# Antibody Fv variants against a Cyanobium DUF2555 protein

The target is a DUF2555 domain-containing protein from unclassified Cyanobium: MSASITPQHLEAFDEAGVAELARRLEEDDYPSPFDGLADWHLMRALAIHRPDLARPYVHLVDQEPFDED

The starting Fv, numbered sequentially along each chain, is: VH: QVQLLESGAELARPGASVKLSCKASGYIFTDNNIQWVRQRPGQGLEWIGAILISLGETRYSQKFKGKATLTADTSSSTASMQLSSLASEDSAVYYCARDEYYMDYWGQGTSVTVSS VL: DIQMTQSPSSLSASLGGKVTITCKANQDIKKKLAWYQHKPGKGPRLLIYYADNLYSGISSRFSGSGSGRDYSFSISNLEPEDAATYYCLQSKKVPLTFGGGTKLEIK

Folding the sequences together gives this model.
């Protein structure tokens, strides 16, 4: 996802969109650990570039979500 | 229709390296991940790792760190696995699989035989 | 690592019968489990995903169930083509881990 996160994508988010992203990350609502990694990077980018929306959720991206075995 | 075509059988000597390829067709290559699995003779399936193509990230089972290196070439829709420092225990059939939330399409397998 | 204990390791059954295979995880995997059929010379075939969803194009003779740590897989009305090795796979955590497999023979 690193190449897919653009300023236009980040600017398109609203409060409801960030809340749903946060819900998926918090609940681990993904079929596998790989499906959540894209959302993790997106929330981290939001925490940097849209703190107005992401500030309540920065604890979800304090650490990378997947440790290699 | 989704298809994963794996490269042909490999015969190698101990200490050599081989590079296995997995050419994808029938879907948008960057929309999915590619996972690699092996089966040694008389053994069950073992997960090796995954390449998350759009993210440019890899994840490995600890057993295969330093042994396997996963790459992808988006211009040719090809995922590859290099196996280094081959030993007899690396003799196996190696599979690639498309990962759209689960491994739903698999290649036919590539046999790797390591012998002196 | 999440350990998957699959049983039995092998079984024989008659045409038209029913078999059940189990997988137990050493921690809650929240239904993030799939079942695969594997025949020699071919790639594995996805049968069931998310514990109990039948994959597209797969016969309804195959079914899955379970939650938490305990999962089951069944084949009804056994056909000769069902002779294969069956594996569960957990996708809750890296590394993904397979059960040890169950070799099914049809008598």
């Amino acid at each position: 996802m690193s190449a897919s996160i653009t300023p236009q994508h980040l600017e398109a988010f609203d409060e409801a969109g960030v809340a749903e992203l946060a819900r998926r990350l918090e609940e681990d609502d993904y079929p596998s650990p790989f499906d959540g990694l894209a959302d993790w990077h997106l929330m981290r980018a939001l925490a940097i570039h849209r703190p107005d929306l992401a500030r309540p959720y920065v604890h979800l991206v304090d650490q990378e979500p997947f440790d290699e075995d | 229709q989704v298809q994963l075509l794996e490269s042909g059988a490999e015969l190698a000597r101990p200490g050599a390296s081989v590079k296995l390829s997995c050419k994808a067709s029938g879907y948008i290559f960057t929309d999915n991940n590619i996972q690699w699995v092996r089966q040694r003779p008389g053994q069950g399936l073992e997960w090796i790792g995954a390449i998350l193509i759009s993210l440019g990230e890899t994840r490995y089972s600890q057993k295969f760190k330093g042994k396997a290196t996963l790459t992808a070439d988006t211009s040719s829709s090809t995922a590859s696995m290099q196996l280094s420092s081959l030993a007899s225990e690396d003799s196996a059939v190696y599979y690639c699989a498309r990962d759209e939330y689960y491994m739903d399409y698999w290649g036919q397998g590539t046999s790797v035989t390591v012998s002196s | 690592d999440i350990q998957m204990t699959q049983s039995p390791s092998s079984l024989s059954a008659s045409l038209g019968g029913k078999v059940t295979i189990t997988c137990k995880a050493n921690q809650d995997i929240k239904k993030k489990l799939a079942w695969y059929q594997h025949k020699p010379g071919k790639g594995p075939r996805l049968l069931i995903y998310y514990a109990d969803n039948l994959y597209s194009g797969i016969s309804s003779r195959f079914s899955g169930s379970g939650s938490g740590r305990d999962y089951s897989f069944s084949i009804s009305n056994l056909e000769p083509e069902d002779a294969a090795t069956y594996y569960c796979l957990q996708s809750k955590k890296v590394p993904l881990t397979f059960g040890g497999g169950t070799k099914l023979e049809i008598k």

All complexes here are computer models, and all binding outcomes are predictions drawn from them rather than measurements.

## Heavy-chain I34M and light-chain V94F + L96Q

What do these swaps in CDR-H1 and CDR-L3 do to the starting design, the first reference?

They are predicted to impair binding, and no reliable pose emerges. Light-chain V94 and L96 cover the target's P33 and F34, so a bulky ring and a polar amide may suit that nonpolar patch poorly. Heavy-chain I34 has no steady contact to lose.

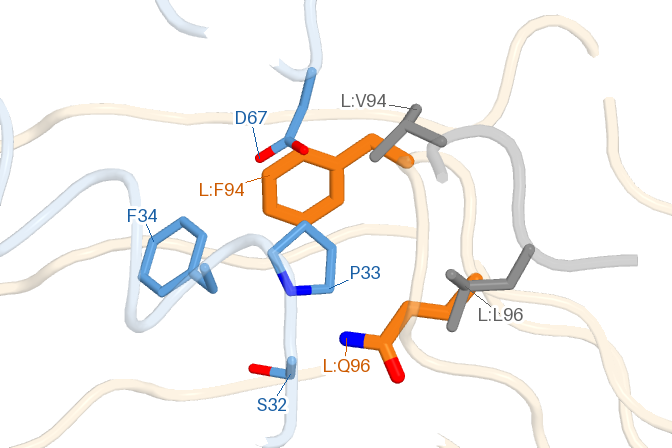
Light-chain V94F + L96Q beside target P33 and F34, with old side chains gray, new ones orange and target residues blue. Only one of the repeated predictions is pictured each time, with dashes for its possible hydrogen bonds; only those that persist from model to model count as bonds in the text.

## Heavy-chain L52E + T58I + Y101F

How does this trio in CDR-H2 and CDR-H3 fare?

The variant is predicted to bind worse, with its placement uncertain. Heavy-chain L52 lies against the target's F34 and L37, where burying a carboxylate is probably costly. Y101F also removes a hydroxyl near target D35, while T58 has no lasting contact.

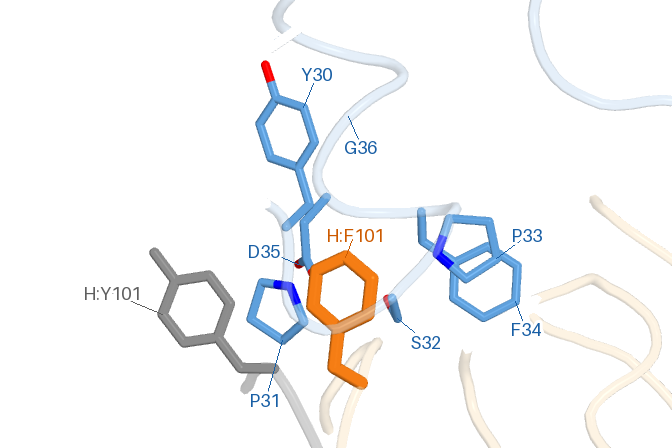
Heavy-chain Y101F near target P31 and D35, overlaid on the reference pose.

## Heavy-chain S54D + L55F + Y101M

What follows from an acid and a ring in CDR-H2, plus methionine in CDR-H3?

The combination is expected to enhance affinity and becomes the reference. Where serine only grazed the target's N-terminus, heavy-chain D54 hydrogen-bonds to S2, S4 and the backbone of A3 and S4. F55 trades leucine's contact with target L37 for S2, I5, A38 and H41. This wider grip plausibly outweighs position 101 keeping target P31 but losing D35.

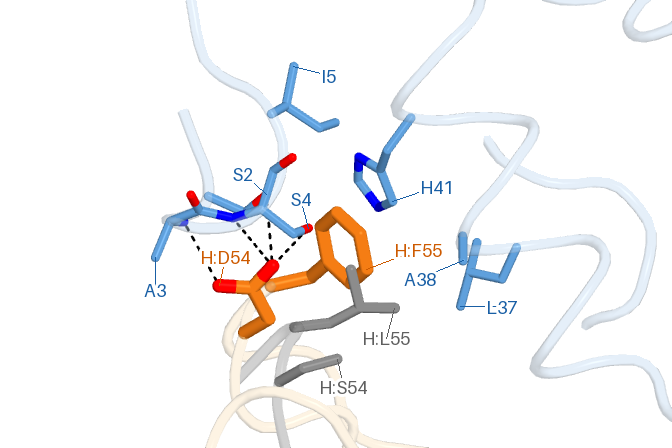
Heavy-chain S54D + L55F among target S2, A3, S4, I5, A38 and H41.

## Heavy-chain D54E + R59D and light-chain S91D

How do acids at these three positions compare?

They are computed to be strongly unfavorable, leaving no dependable pose. Glutamate may overreach heavy-chain D54's hydrogen bonds, and R59D puts negative charge near target E68. Light-chain S91 bonds to the backbone of target P31, whose carbonyl needs a donor that aspartate lacks.

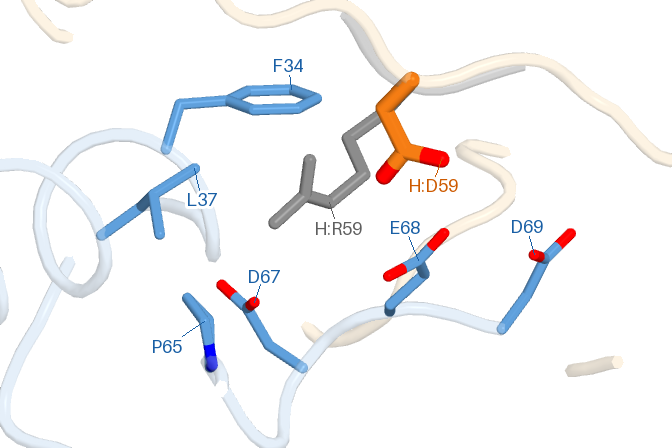
Heavy-chain R59D near target F34 and E68, overlaid on the reference pose.

## Heavy-chain D54L + D99T and light-chain L96A

What happens when two aspartates go and a leucine shrinks?

Predicted binding is much worse, and the complex cannot be modeled with confidence. Leucine cannot reproduce heavy-chain D54's side-chain bonds to the target's N-terminus. Light-chain L96A probably uncovers target F34, which heavy-chain D99 only brushes.

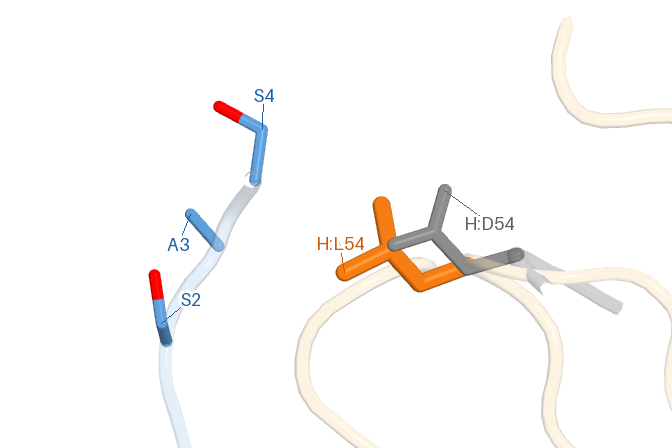
Heavy-chain D54L beside target S2, A3 and S4.

## Heavy-chain N33D and light-chain S91A

Do these small changes in CDR-H1 and CDR-L3 matter?

They are expected to reduce affinity. Light-chain A91 still rests on target S32 but loses serine's bond to the P31 backbone, a possible cause even though heavy-chain Y102 picks one up. Heavy-chain position 33 skims target F34 either way.

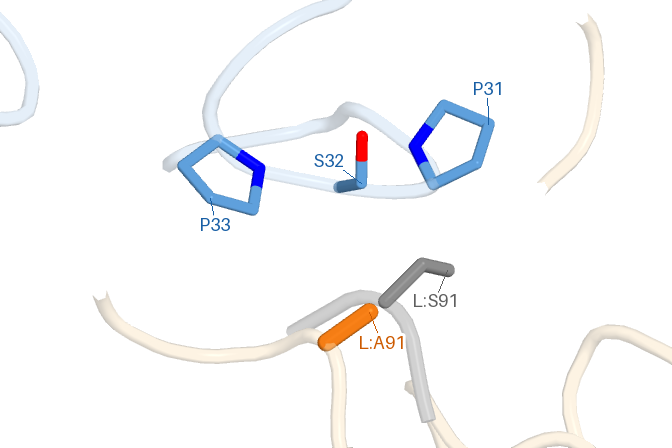
Light-chain S91A beside target P31, S32 and P33.

## Heavy-chain R59K and light-chain S91R + K92T

What comes of rearranging these basic residues?

The variant is predicted to bind far worse, with no trustworthy pose. Arginine may crowd light-chain position 91 against target P31 and S32, and K92T gives up a salt bridge to target D28. Heavy-chain R59K keeps its charge but may cover target F34 and E68 differently.

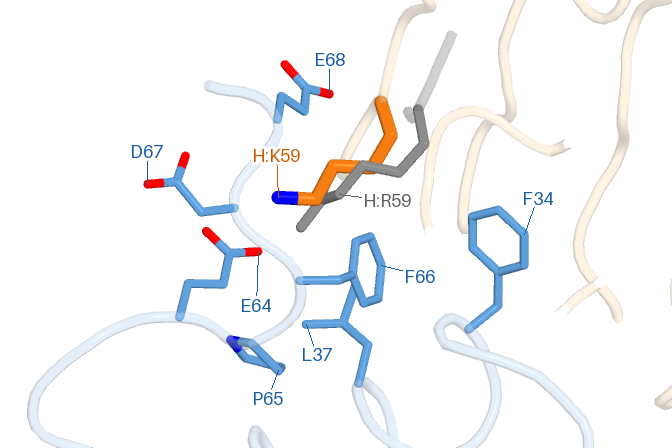
Heavy-chain R59K near target F34, L37 and E68.

## Heavy-chain E100K + M101S

How does CDR-H3 respond to a charge reversal and a smaller neighbor?

The pair is predicted to improve binding and is carried forward. Heavy-chain S101 keeps methionine's contact with target P31 and adds a hydrogen bond to D35. Position 100 has no steady contact before or after, though lysine may complement this acidic target from a distance.

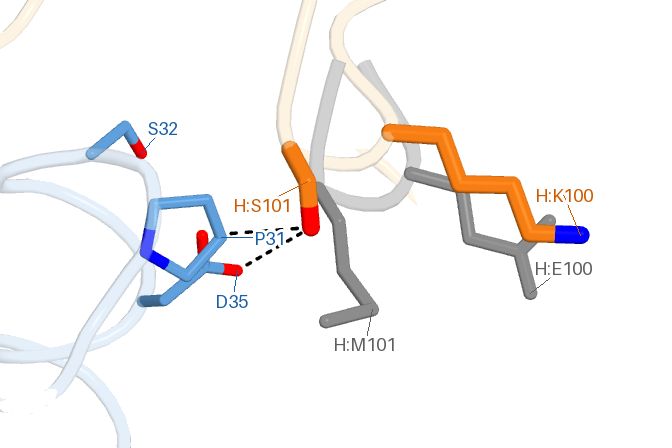
Heavy-chain E100K + M101S near target P31, S32 and D35.

## Light-chain K30R + S91Q + K93R + V94M

What is the effect of these swaps across CDR-L1 and CDR-L3?

The set is computed to be favorable, making it the new reference. Light-chain R30 reaches the backbone of target E27, a new hydrogen bond that may explain the gain. Q91 preserves serine's bond to the target P31 backbone, M94 retains P33 and F34 while releasing F66, and R93 stays peripheral.

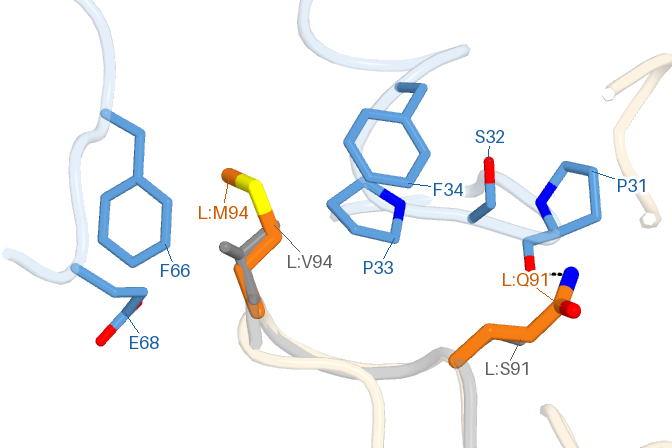
Light-chain S91Q + V94M along target P31, S32, P33 and F34.

## Heavy-chain A50L + D54Q and light-chain K32V + R93Q

Where do these swaps across both chains lead?

They are expected to reduce affinity sharply, and the pose is unresolved. Valine cannot supply light-chain K32's salt bridge to target D28 or its backbone bonds to D28 and Y30. Heavy-chain A50L may crowd target F34, and D54Q may disturb the bonds to S2 and S4.

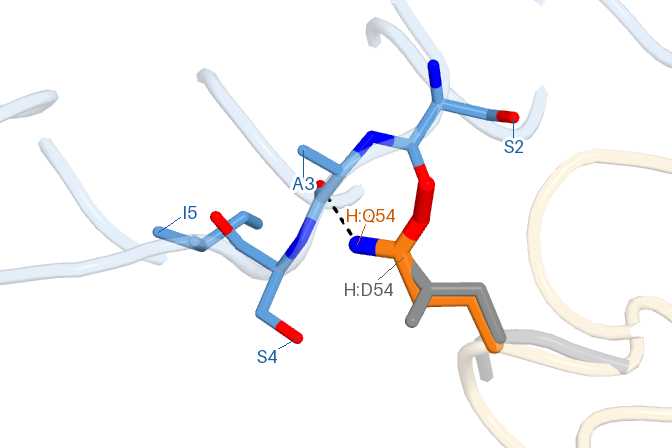
Heavy-chain D54Q beside target S2, A3 and S4.

## Heavy-chain D99E and light-chain R93Q

What does a longer acid in CDR-H3 bring, paired with glutamine in CDR-L3?

Predicted binding is about the same, so the reference stays. Heavy-chain E99 gains a hydrogen bond to target S32 and firmer contact with F34, but approaches the like-charged D35, which may cancel the benefit. Light-chain position 93 still only grazes target P33.

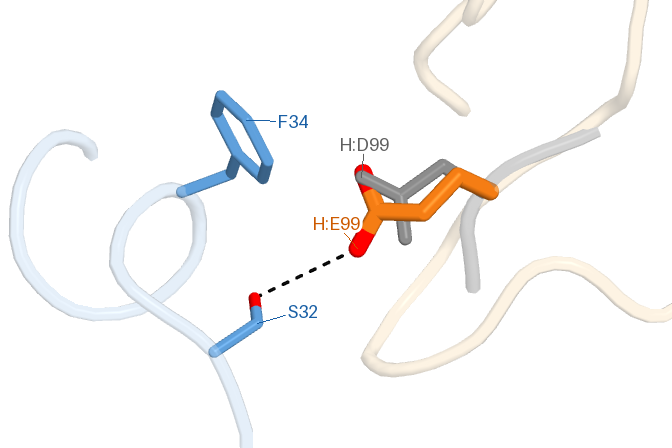
Heavy-chain D99E beside target S32 and F34.

## Heavy-chain D54S + F55L + S101G and light-chain K92R

How does restoring two starting residues play out alongside two fresh swaps?

This is predicted to impair binding severely. Heavy-chain S54 keeps only a backbone bond to target S2, L55 loses S2 and I5, and G101 drops the bond to D35. Light-chain R92 bonds to the target D28 backbone, but K32 loses its hold on that residue. These losses probably add up.

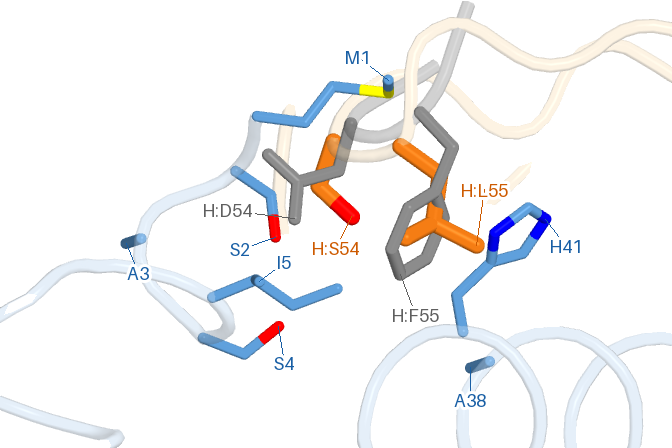
Heavy-chain D54S + F55L near target S2, S4, I5, A38 and H41.

## Heavy-chain L52A + F55L and light-chain P95S

What results from trimming CDR-H2 and replacing a CDR-L3 proline?

The variant is predicted to bind worse. Heavy-chain A52 hardly reaches target F34 and L37, while L55 picks up L37 but abandons S2 and I5. Thinner nonpolar coverage is the likely cost, and light-chain S95 adds only a glancing contact with target E68.

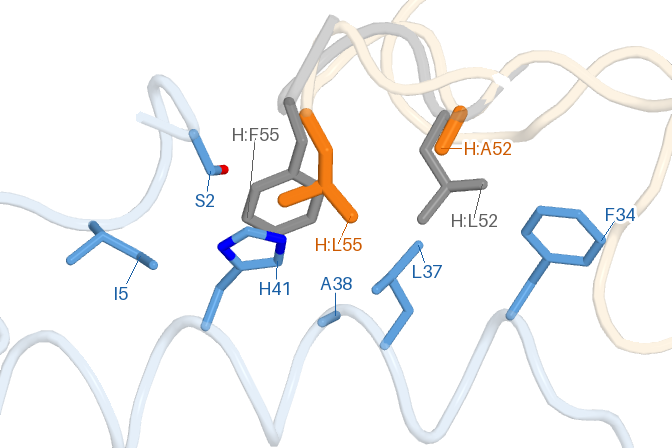
Heavy-chain L52A + F55L near target I5, F34, L37 and H41.

## Heavy-chain D54G + E57P + D99G and light-chain K32M

What if four charged residues turn neutral?

The change is computed to be highly unfavorable, and no convincing pose remains. It strips the polar groups linking heavy-chain D54 to the target's N-terminus, heavy-chain E57 to target H41, and light-chain K32 to target D28 and Y30. Glycine and proline may also reshape the loops.

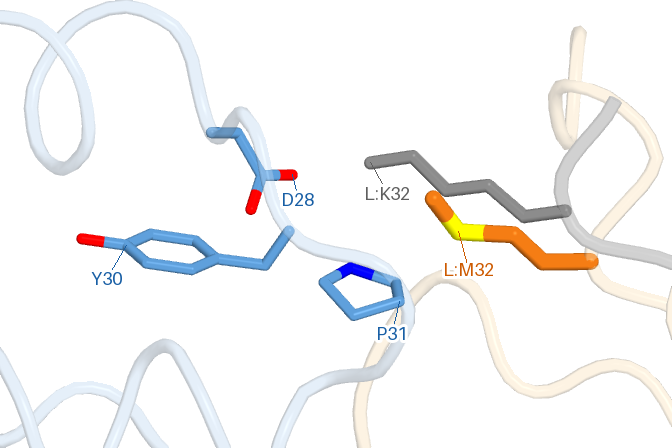
Light-chain K32M beside target D28, Y30 and P31.

## Heavy-chain F55V and light-chain Q91I + P95N

How do two branched side chains and an asparagine perform?

Affinity is expected to fall. Heavy-chain V55 loses the ring's contacts and just brushes target M1, while neighboring D54 loses several bonds, suggesting that the ring helps seat the N-terminus. Light-chain I91 forfeits the bond to target P31, and position 95 has no steady partner.

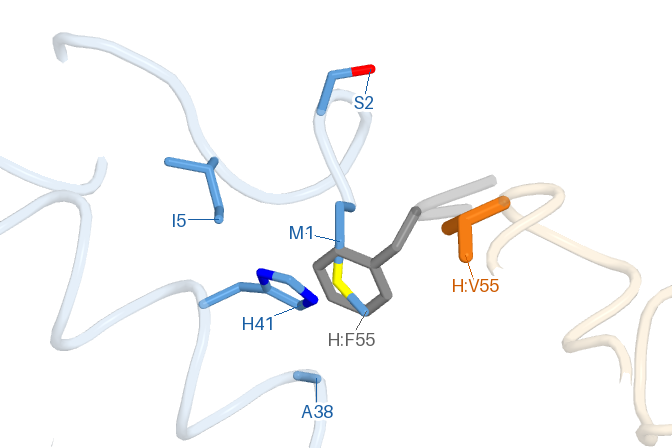
Heavy-chain F55V near target M1, S2, I5, A38 and H41.

## Heavy-chain S101H and light-chain K32R + R93H

What difference do two histidines and an arginine make?

Little change in binding is predicted, and the reference stands. Heavy-chain H101 preserves the bond to target D35. Light-chain R32 shifts the salt bridge from target D28 to D29 and keeps the Y30 backbone bond, while H93 remains marginal. Equivalent chemistry seems to do the same work.

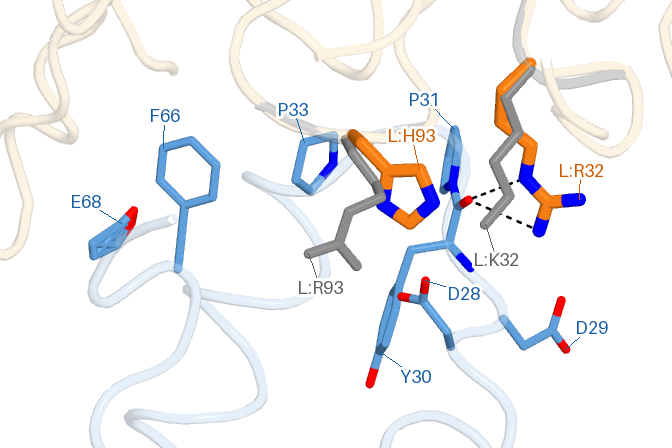
Light-chain K32R + R93H near target D28, D29, Y30 and P33.

## Heavy-chain N32Y + R59H + D99E

What does one swap in each heavy-chain CDR do?

Together they are predicted to improve binding, and all are kept. Heavy-chain E99 again bonds to target S32 and presses on F34, close to D35. H59 retains target L37 but loses arginine's bond to the F66 backbone, and position 32 still lacks a steady contact. Since D99E earlier brought no net gain alongside light-chain R93Q, the contacts leave this improvement largely unexplained.

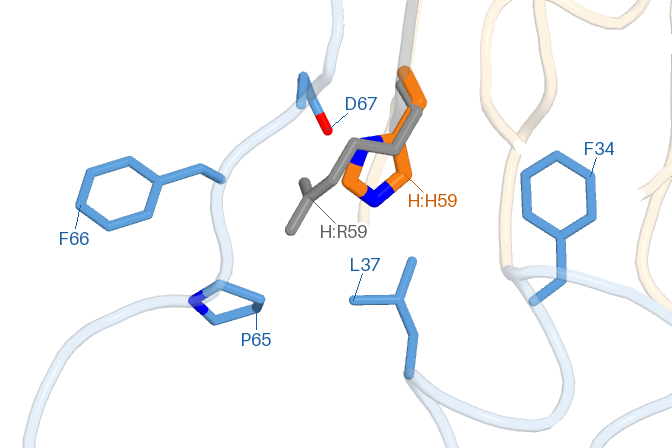
Heavy-chain R59H near target F34, L37 and F66.

## The resulting design

That variant is the best overall, with a confidently modeled interface and far better predicted binding than the start. It carries heavy-chain N32Y + S54D + L55F + R59H + D99E + E100K + Y101S and light-chain K30R + S91Q + K93R + V94M.

Its sequence is: VH: QVQLLESGAELARPGASVKLSCKASGYIFTDYNIQWVRQRPGQGLEWIGAILIDFGETHYSQKFKGKATLTADTSSSTASMQLSSLASEDSAVYYCAREKSYMDYWGQGTSVTVSS VL: DIQMTQSPSSLSASLGGKVTITCKANQDIRKKLAWYQHKPGKGPRLLIYYADNLYSGISSRFSGSGSGRDYSFSISNLEPEDAATYYCLQQKRMPLTFGGGTKLEIK

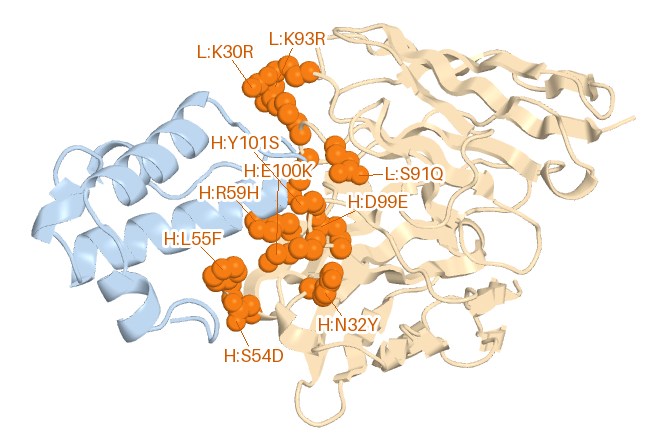
The whole final complex, with the target pale blue, the binder pale orange and side chains that differ from the start as orange spheres.

## What this target wants from a binder

The predictions favor a mostly nonpolar cradle around target P33, F34 and L37, built from heavy-chain W47, A50 and L52 and light-chain M94 and L96. At the target's N-terminus and nearby helix, they favor heavy-chain D54 for hydrogen bonds, a large aromatic at 55, and E57 facing target H41.

Along the target's E27 to D35 stretch, the models prefer basic residues at light-chain 30 and 32, a neutral hydrogen-bond donor such as glutamine or serine at light-chain 91, and serine or histidine at heavy-chain 101.

They argue against replacing heavy-chain D54, shrinking F55, neutralizing light-chain K32, putting charged or nonpolar residues at light-chain 91, and shrinking the cradle's leucines or making them polar. Because swaps always come in groups, these preferences are inferred from patterns across variants.